# Point mutations in a minibinder against a DUF3253 domain-containing protein

The site on this DUF3253 domain-containing protein poses a problem of mixed chemistry. Its largely helical surface sets leucine and valine side chains among acidic and neutral polar groups, so a binder has to cover nonpolar carbon without stranding groups that would otherwise be in water. The starting design is a helical minibinder of 89 residues.

Target sequence: MSQLIEDTILVLLSQVRDGESISPNDVAKTIDRENWQRELPKIRAVIIGLARQEKLQVLRKGKPIEPEGFKGVYRVRLPVAE

Starting binder sequence: SERERAKALFETAAPMVEKSLERIKEGAGRMPPERVIRKLKLAARPAAFLRSLALAAGMPESVVQEVVAMGKEIESLIAENERKARALA

Computed backbone of the complex, before any changes:
């Protein structure tokens, strides 16, 4: 399951330009169109793990944030050099 | 079922991965070969994922062969850009 989520994230990130982000809702809908909301907790856990490994960045309001303890709407992107 | 999920995901993901590869190819002349390589390596994993999905879904051999060809094209383009990067070094 987590590898399927990771691979789906990479498929969706392939659709965007460098620095652009995707929504976890789109990841969920890609995996399970009819019951996508059920996927969101698993997707969040995978994203947090990848962000801790510096393989992804979690964004809120366009800014990268720490993966620990965030709440609310977020997006994800591949890491960019600052 | 597992087969049904794999088929649905393949049908959604395959055009996305194909489009991303075409965009890399169209943009390759406008970026350094090192950047092209990075984008191609990022595309290689989604392409491998498509192959696994096609197999899990029991899709026709012609579909599997198209995905295999895409993966081979990605590897060939990586090798080409690695040669360009060395020539510029």
């Amino acid at each position: 399951m987590s590898q399927l989520i990771e691979d789906t994230i990479l498929v969706l990130l392939s659709q965007v330009r460098d620095g652009e982000s995707i929504s976890p809702n789109d990841v969920a809908k890609t995996i399970d169109r009819e019951n996508w909301q059920r996927e969101l907790p698993k997707i969040r856990a995978v994203i947090i793990g990848l962000a801790r490994q510096e393989k992804l960045q979690v964004l809120r309001k366009g800014k990268p944030i720490e993966p620990e303890g965030f709440k609310g709407v977020y997006r994800v992107r591949l890491p960019v050099a600052e | 079922s597992e087969r049904e999920r794999a088929k649905a995901l393949f049908e959604t993901a395959a055009p996305m991965v194909e489009k991303s590869l075409e965009r890399i190819k169209e943009g390759a002349g406008r970026m350094p070969p090192e950047r092209v390589i990075r984008k191609l390596k990022l595309a290689a994993r989604p392409a491998a994922f498509l192959r696994s999905l096609a197999l899990a879904a029991g899709m026709p051999e012609s579909v599997v062969q198209e995905v295999v060809a895409m993966g081979k094209e990605i590897e060939s383009l990586i090798a080409e850009n690695e040669r360009k990067a060395r020539a510029l070094a």

All structures and binding outcomes described here are computed predictions, not measurements.

The binder initially meets the target through helices 1 and 2. Its Ala13, Met16, Val17, Pro46 and Phe49 gather around target Val11, while its Lys39 and Arg45 pair with acidic side chains. Each mutant is made from the running best, at first the starting design, and is compared with it.

## T12Y

T12Y, in binder helix 1, is expected to reduce affinity sharply. Binder Thr12 only grazes target Thr30, and with tyrosine in its place the binder has no reliable predicted position on the target. The aromatic ring may be too large for the available space, although the contacts cannot establish this. The starting design remains the running best.

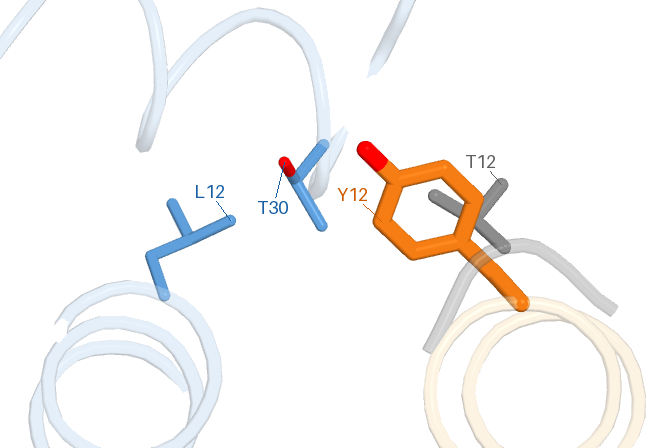
The T12Y mutation with target Leu12 and Thr30, showing the old side chain in gray, the new one in orange and target residues in blue. Throughout, dashed lines are the polar contacts of just the one model drawn; a bond that most other predictions lack is treated as absent in the text.

## K39D

K39D, in helix 2, leaves predicted binding essentially unchanged. Binder Lys39 forms a salt bridge with target Asp18, whereas aspartate finds no lasting partner. The hydrogen bond from binder Arg23 to the backbone of target Gln15 also disappears. Tolerance of a charge reversal suggests that the salt bridge contributes little, as is common where water competes for the charges. The mutation is not kept.

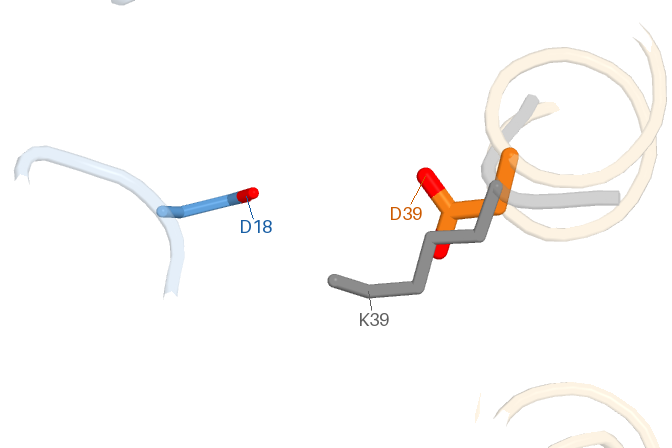
The K39D mutation with target Asp18.

## R45N

R45N, in helix 2, causes a large predicted loss of affinity. Binder Arg45 forms salt bridges with target Glu6 and Asp7 and lies against target Leu10. Asparagine is neutral and much shorter, so it probably cannot serve both purposes, and the mutant yields no dependable model of the complex. Arginine stays.

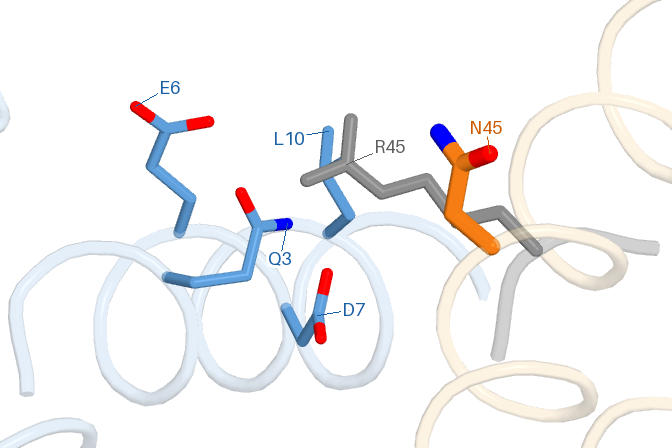
The R45N mutation with target Gln3, Glu6, Asp7 and Leu10.

## R45V

With R45V, predicted binding is greatly reduced. Valine could in principle offer target Leu10 a nonpolar surface, but it has no charge to match target Glu6 and Asp7, and the binder's placement becomes uncertain. A short hydrophobic group appears to be no substitute for arginine, and the mutant is discarded.

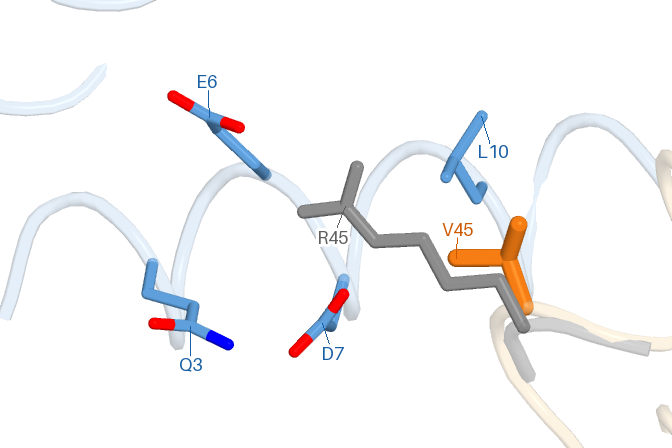
The R45V mutant superimposed on the earlier design's pose, with target Gln3, Glu6, Asp7 and Leu10.

## F49I

F49I, in helix 2, is expected to reduce affinity substantially. The ring of binder Phe49 rests across target Leu4, Asp7 and Val11, while the isoleucine mutant settles into no convincing bound arrangement. Hydrophobicity alone seems insufficient, perhaps because a branched side chain cannot cover the same surface as a broad, flat ring. Phenylalanine is retained.

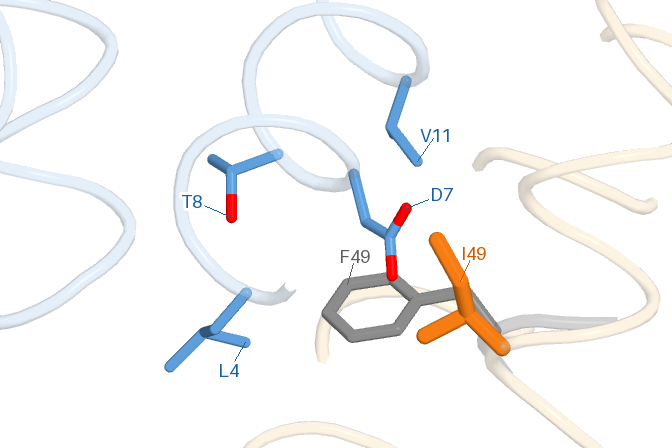
The F49I mutation with target Leu4, Asp7, Thr8 and Val11.

## R45T

R45T brings a large predicted loss of affinity. The threonine hydroxyl can donate a hydrogen bond, but it lacks the reach and charge with which arginine engages target Glu6 and Asp7, and the complex is again poorly defined. The replacements at this position suggest a need for length, positive charge or both, without separating the two. The starting design is still the running best.

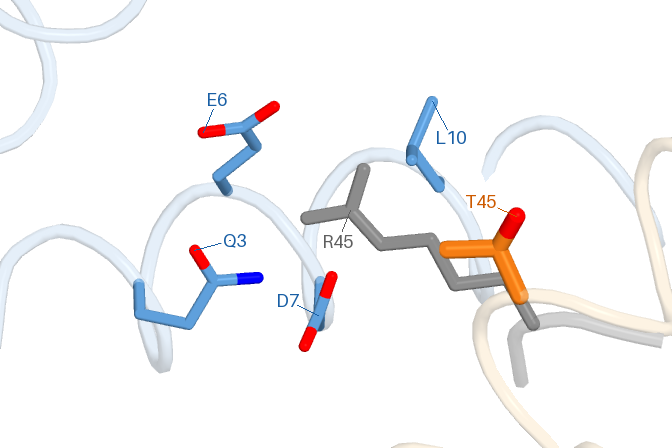
The R45T mutation with target Gln3, Glu6, Asp7 and Leu10.

## A6N

A6N, early in helix 1, is expected to enhance affinity greatly. Binder Ala6 has no persistent contact with the target, and the longer asparagine just brushes target Leu4. This may extend the edge of the interface a little, but so light a touch does not explain the size of the effect. The A6N mutant becomes the running best.

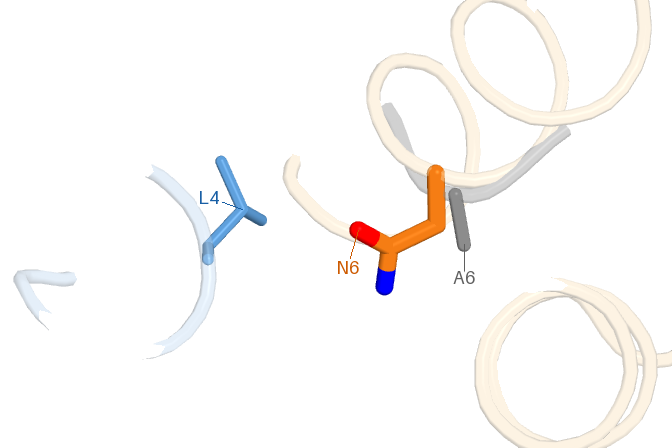
The A6N mutation with target Leu4.

## A79E

Predicted binding is about the same after A79E, in helix 3. Neither alanine nor glutamate engages the target consistently, so the added negative charge presumably sits too far from the site to matter. The mutation is not carried forward.

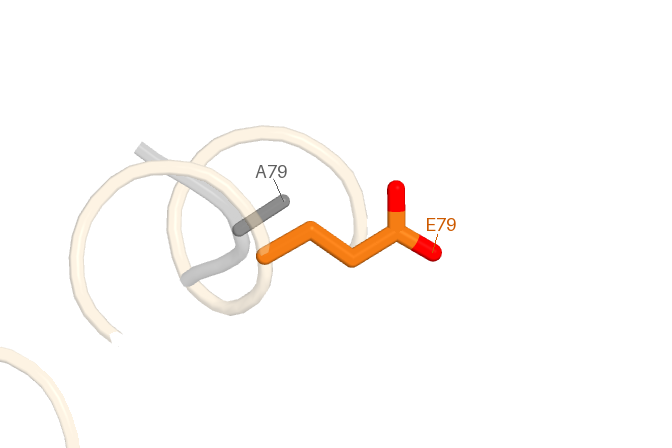
The A79E mutation, with no target residue near enough to be drawn.

## P46N

P46N, in helix 2, gives a large predicted gain in affinity. Binder Pro46 sits against target Leu10 and Val11. Asparagine keeps the Val11 contact and forms a hydrogen bond to the backbone of Leu10, while binder Leu42, one turn away, comes to rest on target Leu10 and Ser14.

Proline lacks a backbone amide hydrogen and restricts helix geometry, so its replacement may let this segment fit the target more closely. The new hydrogen bond could also contribute, but this mutant alone cannot show that it is needed. P46N joins A6N in the running best.

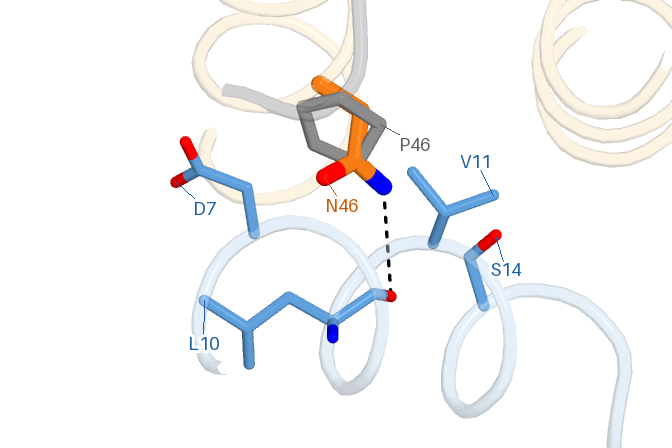
The P46N mutation with target Asp7, Leu10, Val11 and Ser14.

## L9V

L9V, in helix 1, has no appreciable effect on predicted binding. Binder Leu9 spans target Leu4 and Thr30, whereas the shorter valine reaches only Thr30. Binder Thr12 now also leans on target Thr30, which may offset the missing contact. The running best keeps leucine.

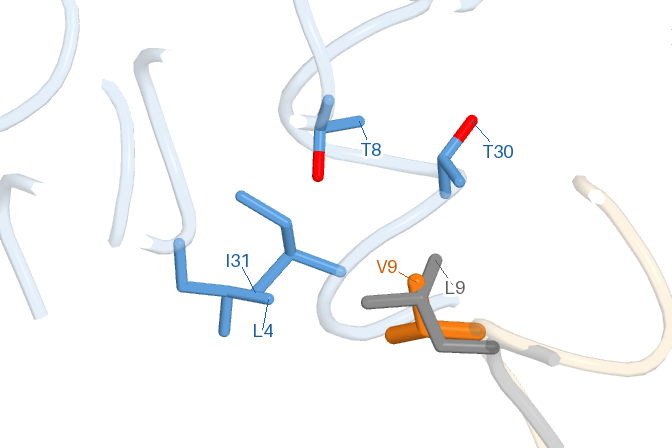
The L9V mutation with target Leu4, Thr8, Thr30 and Ile31.

## R5Y

With R5Y, near the start of helix 1, predicted binding is effectively unchanged. Binder Arg5 lies against target Leu4 in the running best. Tyrosine preserves that contact and adds a hydrogen bond to the backbone of target Ile31. Elsewhere, binder Arg45 gains packing against target Glu6, but binder Leu9 loses contact with target Leu4 and Thr30. These changes may roughly cancel, and the mutation is not adopted.

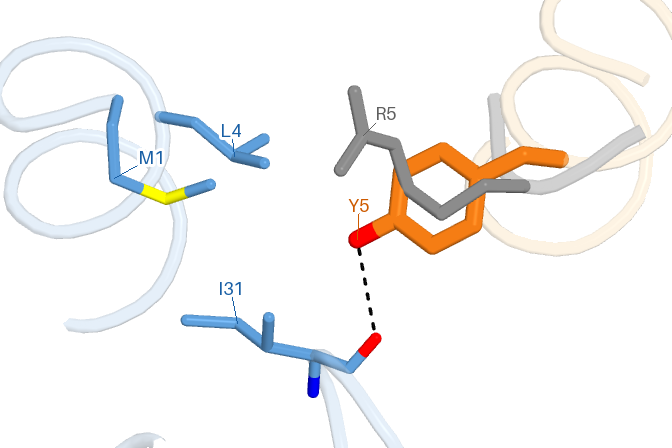
The R5Y mutation with target Met1, Leu4 and Ile31.

## L9Y

L9Y is expected to reduce affinity by a wide margin. Tyrosine retains the contacts of leucine with target Leu4 and Thr30, and it both touches and hydrogen-bonds to target Thr8. Binder Arg5, however, loses its contact with target Leu4. The contacts alone do not account for so large a drop. One possibility is that the bulky ring disturbs the seating of helix 1, as the smaller valine would not. The mutant is set aside.

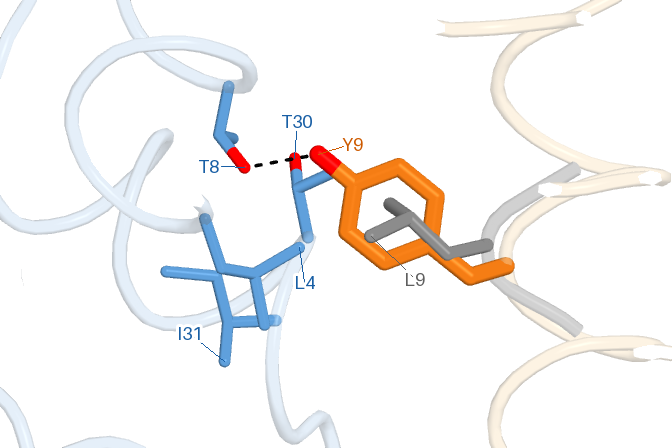
The L9Y mutation with target Leu4, Thr8, Thr30 and Ile31.

## S20V

S20V, in helix 1, produces no clear predicted gain or loss. Binder Ser20 touches target Ser14, and valine extends this contact to target Gln15. Binder Asn46 also acquires a hydrogen bond to target Ser14. Extra contact with this polar patch appears to be worth little, and serine stays.

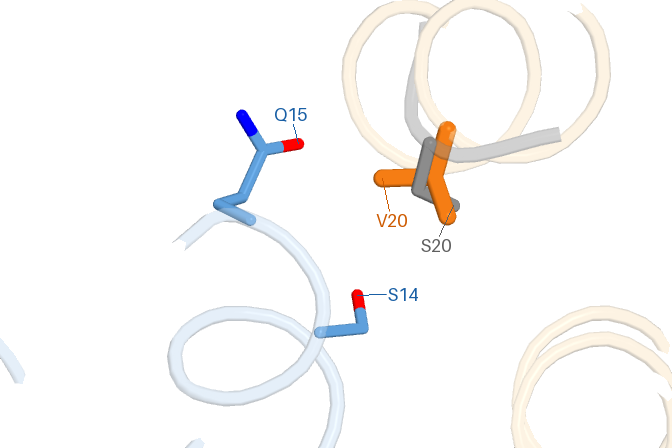
The S20V mutation with target Ser14 and Gln15.

## N46L

N46L leaves predicted affinity about level with the running best. Leucine gives up the hydrogen bond to the backbone of target Leu10 and instead fits against target Leu10 and Val11. Binder Arg45 gains packing against target Glu6, while binder Arg5 separates from target Leu4, and binder Ser20 and Leu42 from target Ser14.

The hydrogen bond thus seems replaceable, which supports the idea that P46N helps mainly by exchanging proline for a residue that fits the helix and the available space. Asparagine is retained.

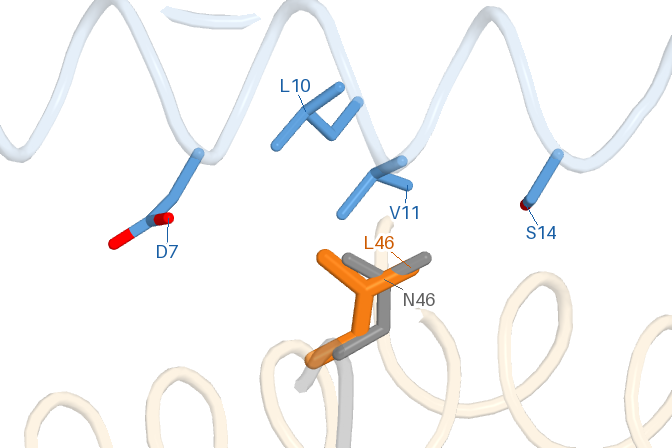
The N46L mutation with target Asp7, Leu10, Val11 and Ser14.

## F49K

Predicted binding is severely reduced by F49K. Although lysine might pair with target Asp7, the mutant cannot be placed on the target with confidence. A flexible, charged chain is probably a poor cover for target Leu4 and Val11, which the phenyl ring contacts. The running best is unaltered.

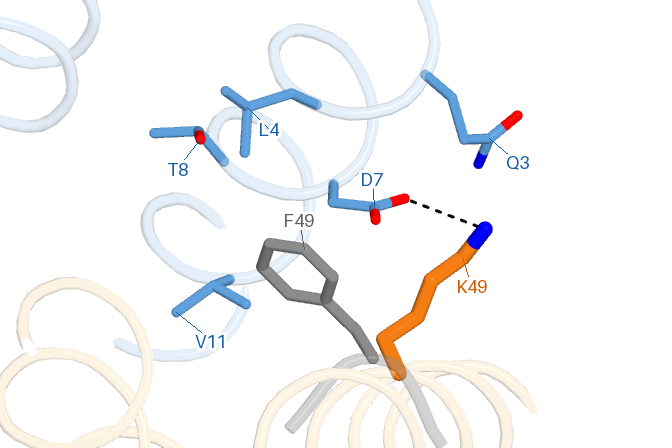
The F49K mutation with target Gln3, Leu4, Asp7, Thr8 and Val11.

## F49N

F49N leads to a large predicted loss of affinity. A small polar amide replaces the ring that covers target Leu4, Asp7 and Val11, and no trustworthy binding geometry emerges. Since aliphatic, charged and neutral polar replacements all fare badly, the size and flat shape of the ring are likely to matter. Binder Phe49 is kept.

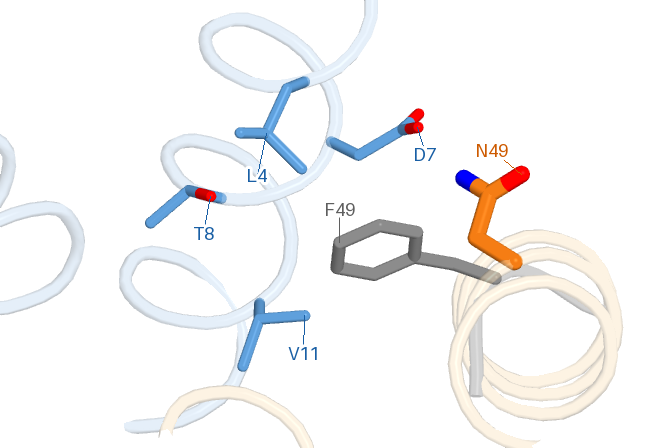
The F49N mutant overlaid on the earlier design's pose, with target Leu4, Asp7, Thr8 and Val11.

## M16L

M16L, in helix 1, is expected to leave affinity much as it is. Like methionine, leucine contacts target Val11 and Gln15 and makes a backbone hydrogen bond to Gln15, but it no longer reaches target Leu12. That contact appears dispensable when the others persist. The mutation is not taken forward.

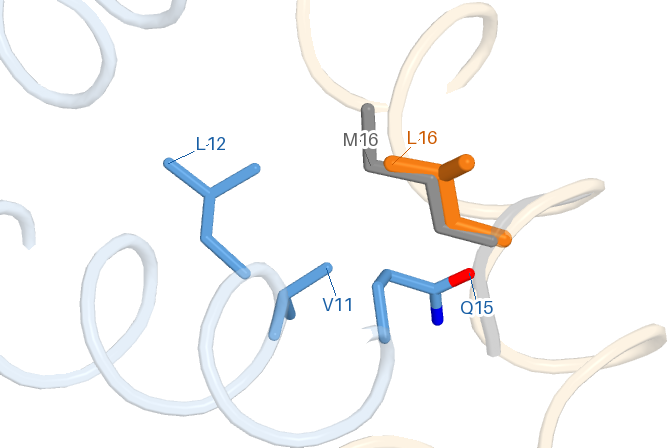
The M16L mutation with target Val11, Leu12 and Gln15.

## N46H

N46H strongly reduces predicted binding. Histidine touches target Leu10 and Val11 without the hydrogen bond that asparagine makes. Binder Arg5 and Ser20 lose contact with target Leu4 and Ser14, respectively, and binder Arg23 loses its hydrogen bond to the backbone of target Gln15. Each of these losses is tolerated in N46L or K39D, so none readily explains the outcome alone. The rigid imidazole ring may fit this space less well than asparagine or leucine. The mutant is discarded.

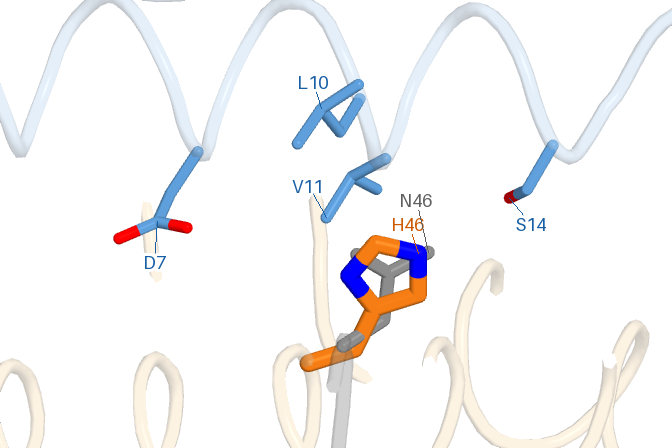
The N46H mutation with target Asp7, Leu10, Val11 and Ser14.

## The design with A6N and P46N

The best design overall carries A6N and P46N. Its predicted binding is greatly improved over the start, and its interface is modelled with confidence.

Final binder sequence: SERERNKALFETAAPMVEKSLERIKEGAGRMPPERVIRKLKLAARNAAFLRSLALAAGMPESVVQEVVAMGKEIESLIAENERKARALA

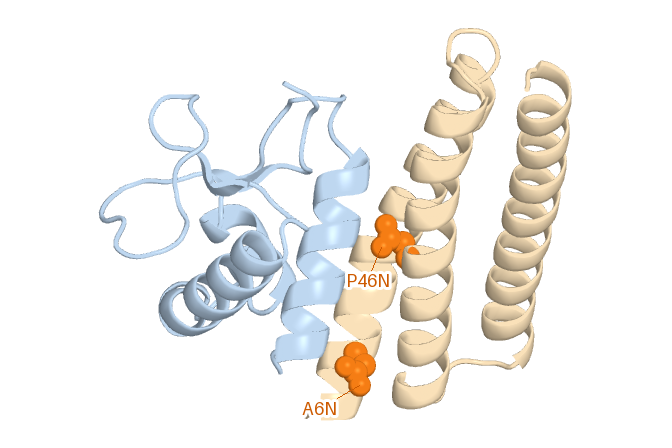
The whole final complex, with the target in pale blue, the binder in pale orange and the side chains that differ from the start as orange spheres.

## What the target wants from a binder

The predictions favor a binder that surrounds target Val11 with nonpolar side chains and meets the neighboring acids with a positive charge. On helix 2, this means a flat aromatic ring at binder position 49, where phenylalanine covers target Leu4, Asp7 and Val11, and a long cationic side chain at position 45, where arginine spans target Glu6, Asp7 and Leu10. At binder position 46, asparagine and leucine do comparably well.

On helix 1, binder Ala13, Met16 and Val17 complete the cover of target Val11, with leucine acceptable at position 16. The predictions prefer a modest aliphatic residue at binder position 9 and, for reasons the contacts leave unclear, asparagine over alanine at position 6. The changes tried at binder positions 5, 20, 39 and 79 make little difference.

The predictions argue against short neutral residues at binder position 45, loss of the ring at 49, proline or histidine at 46, and tyrosine at 9 or 12. Across these mutants, they favor a suitable side-chain shape near target Leu4, Leu10 and Val11 more consistently than an added hydrogen bond.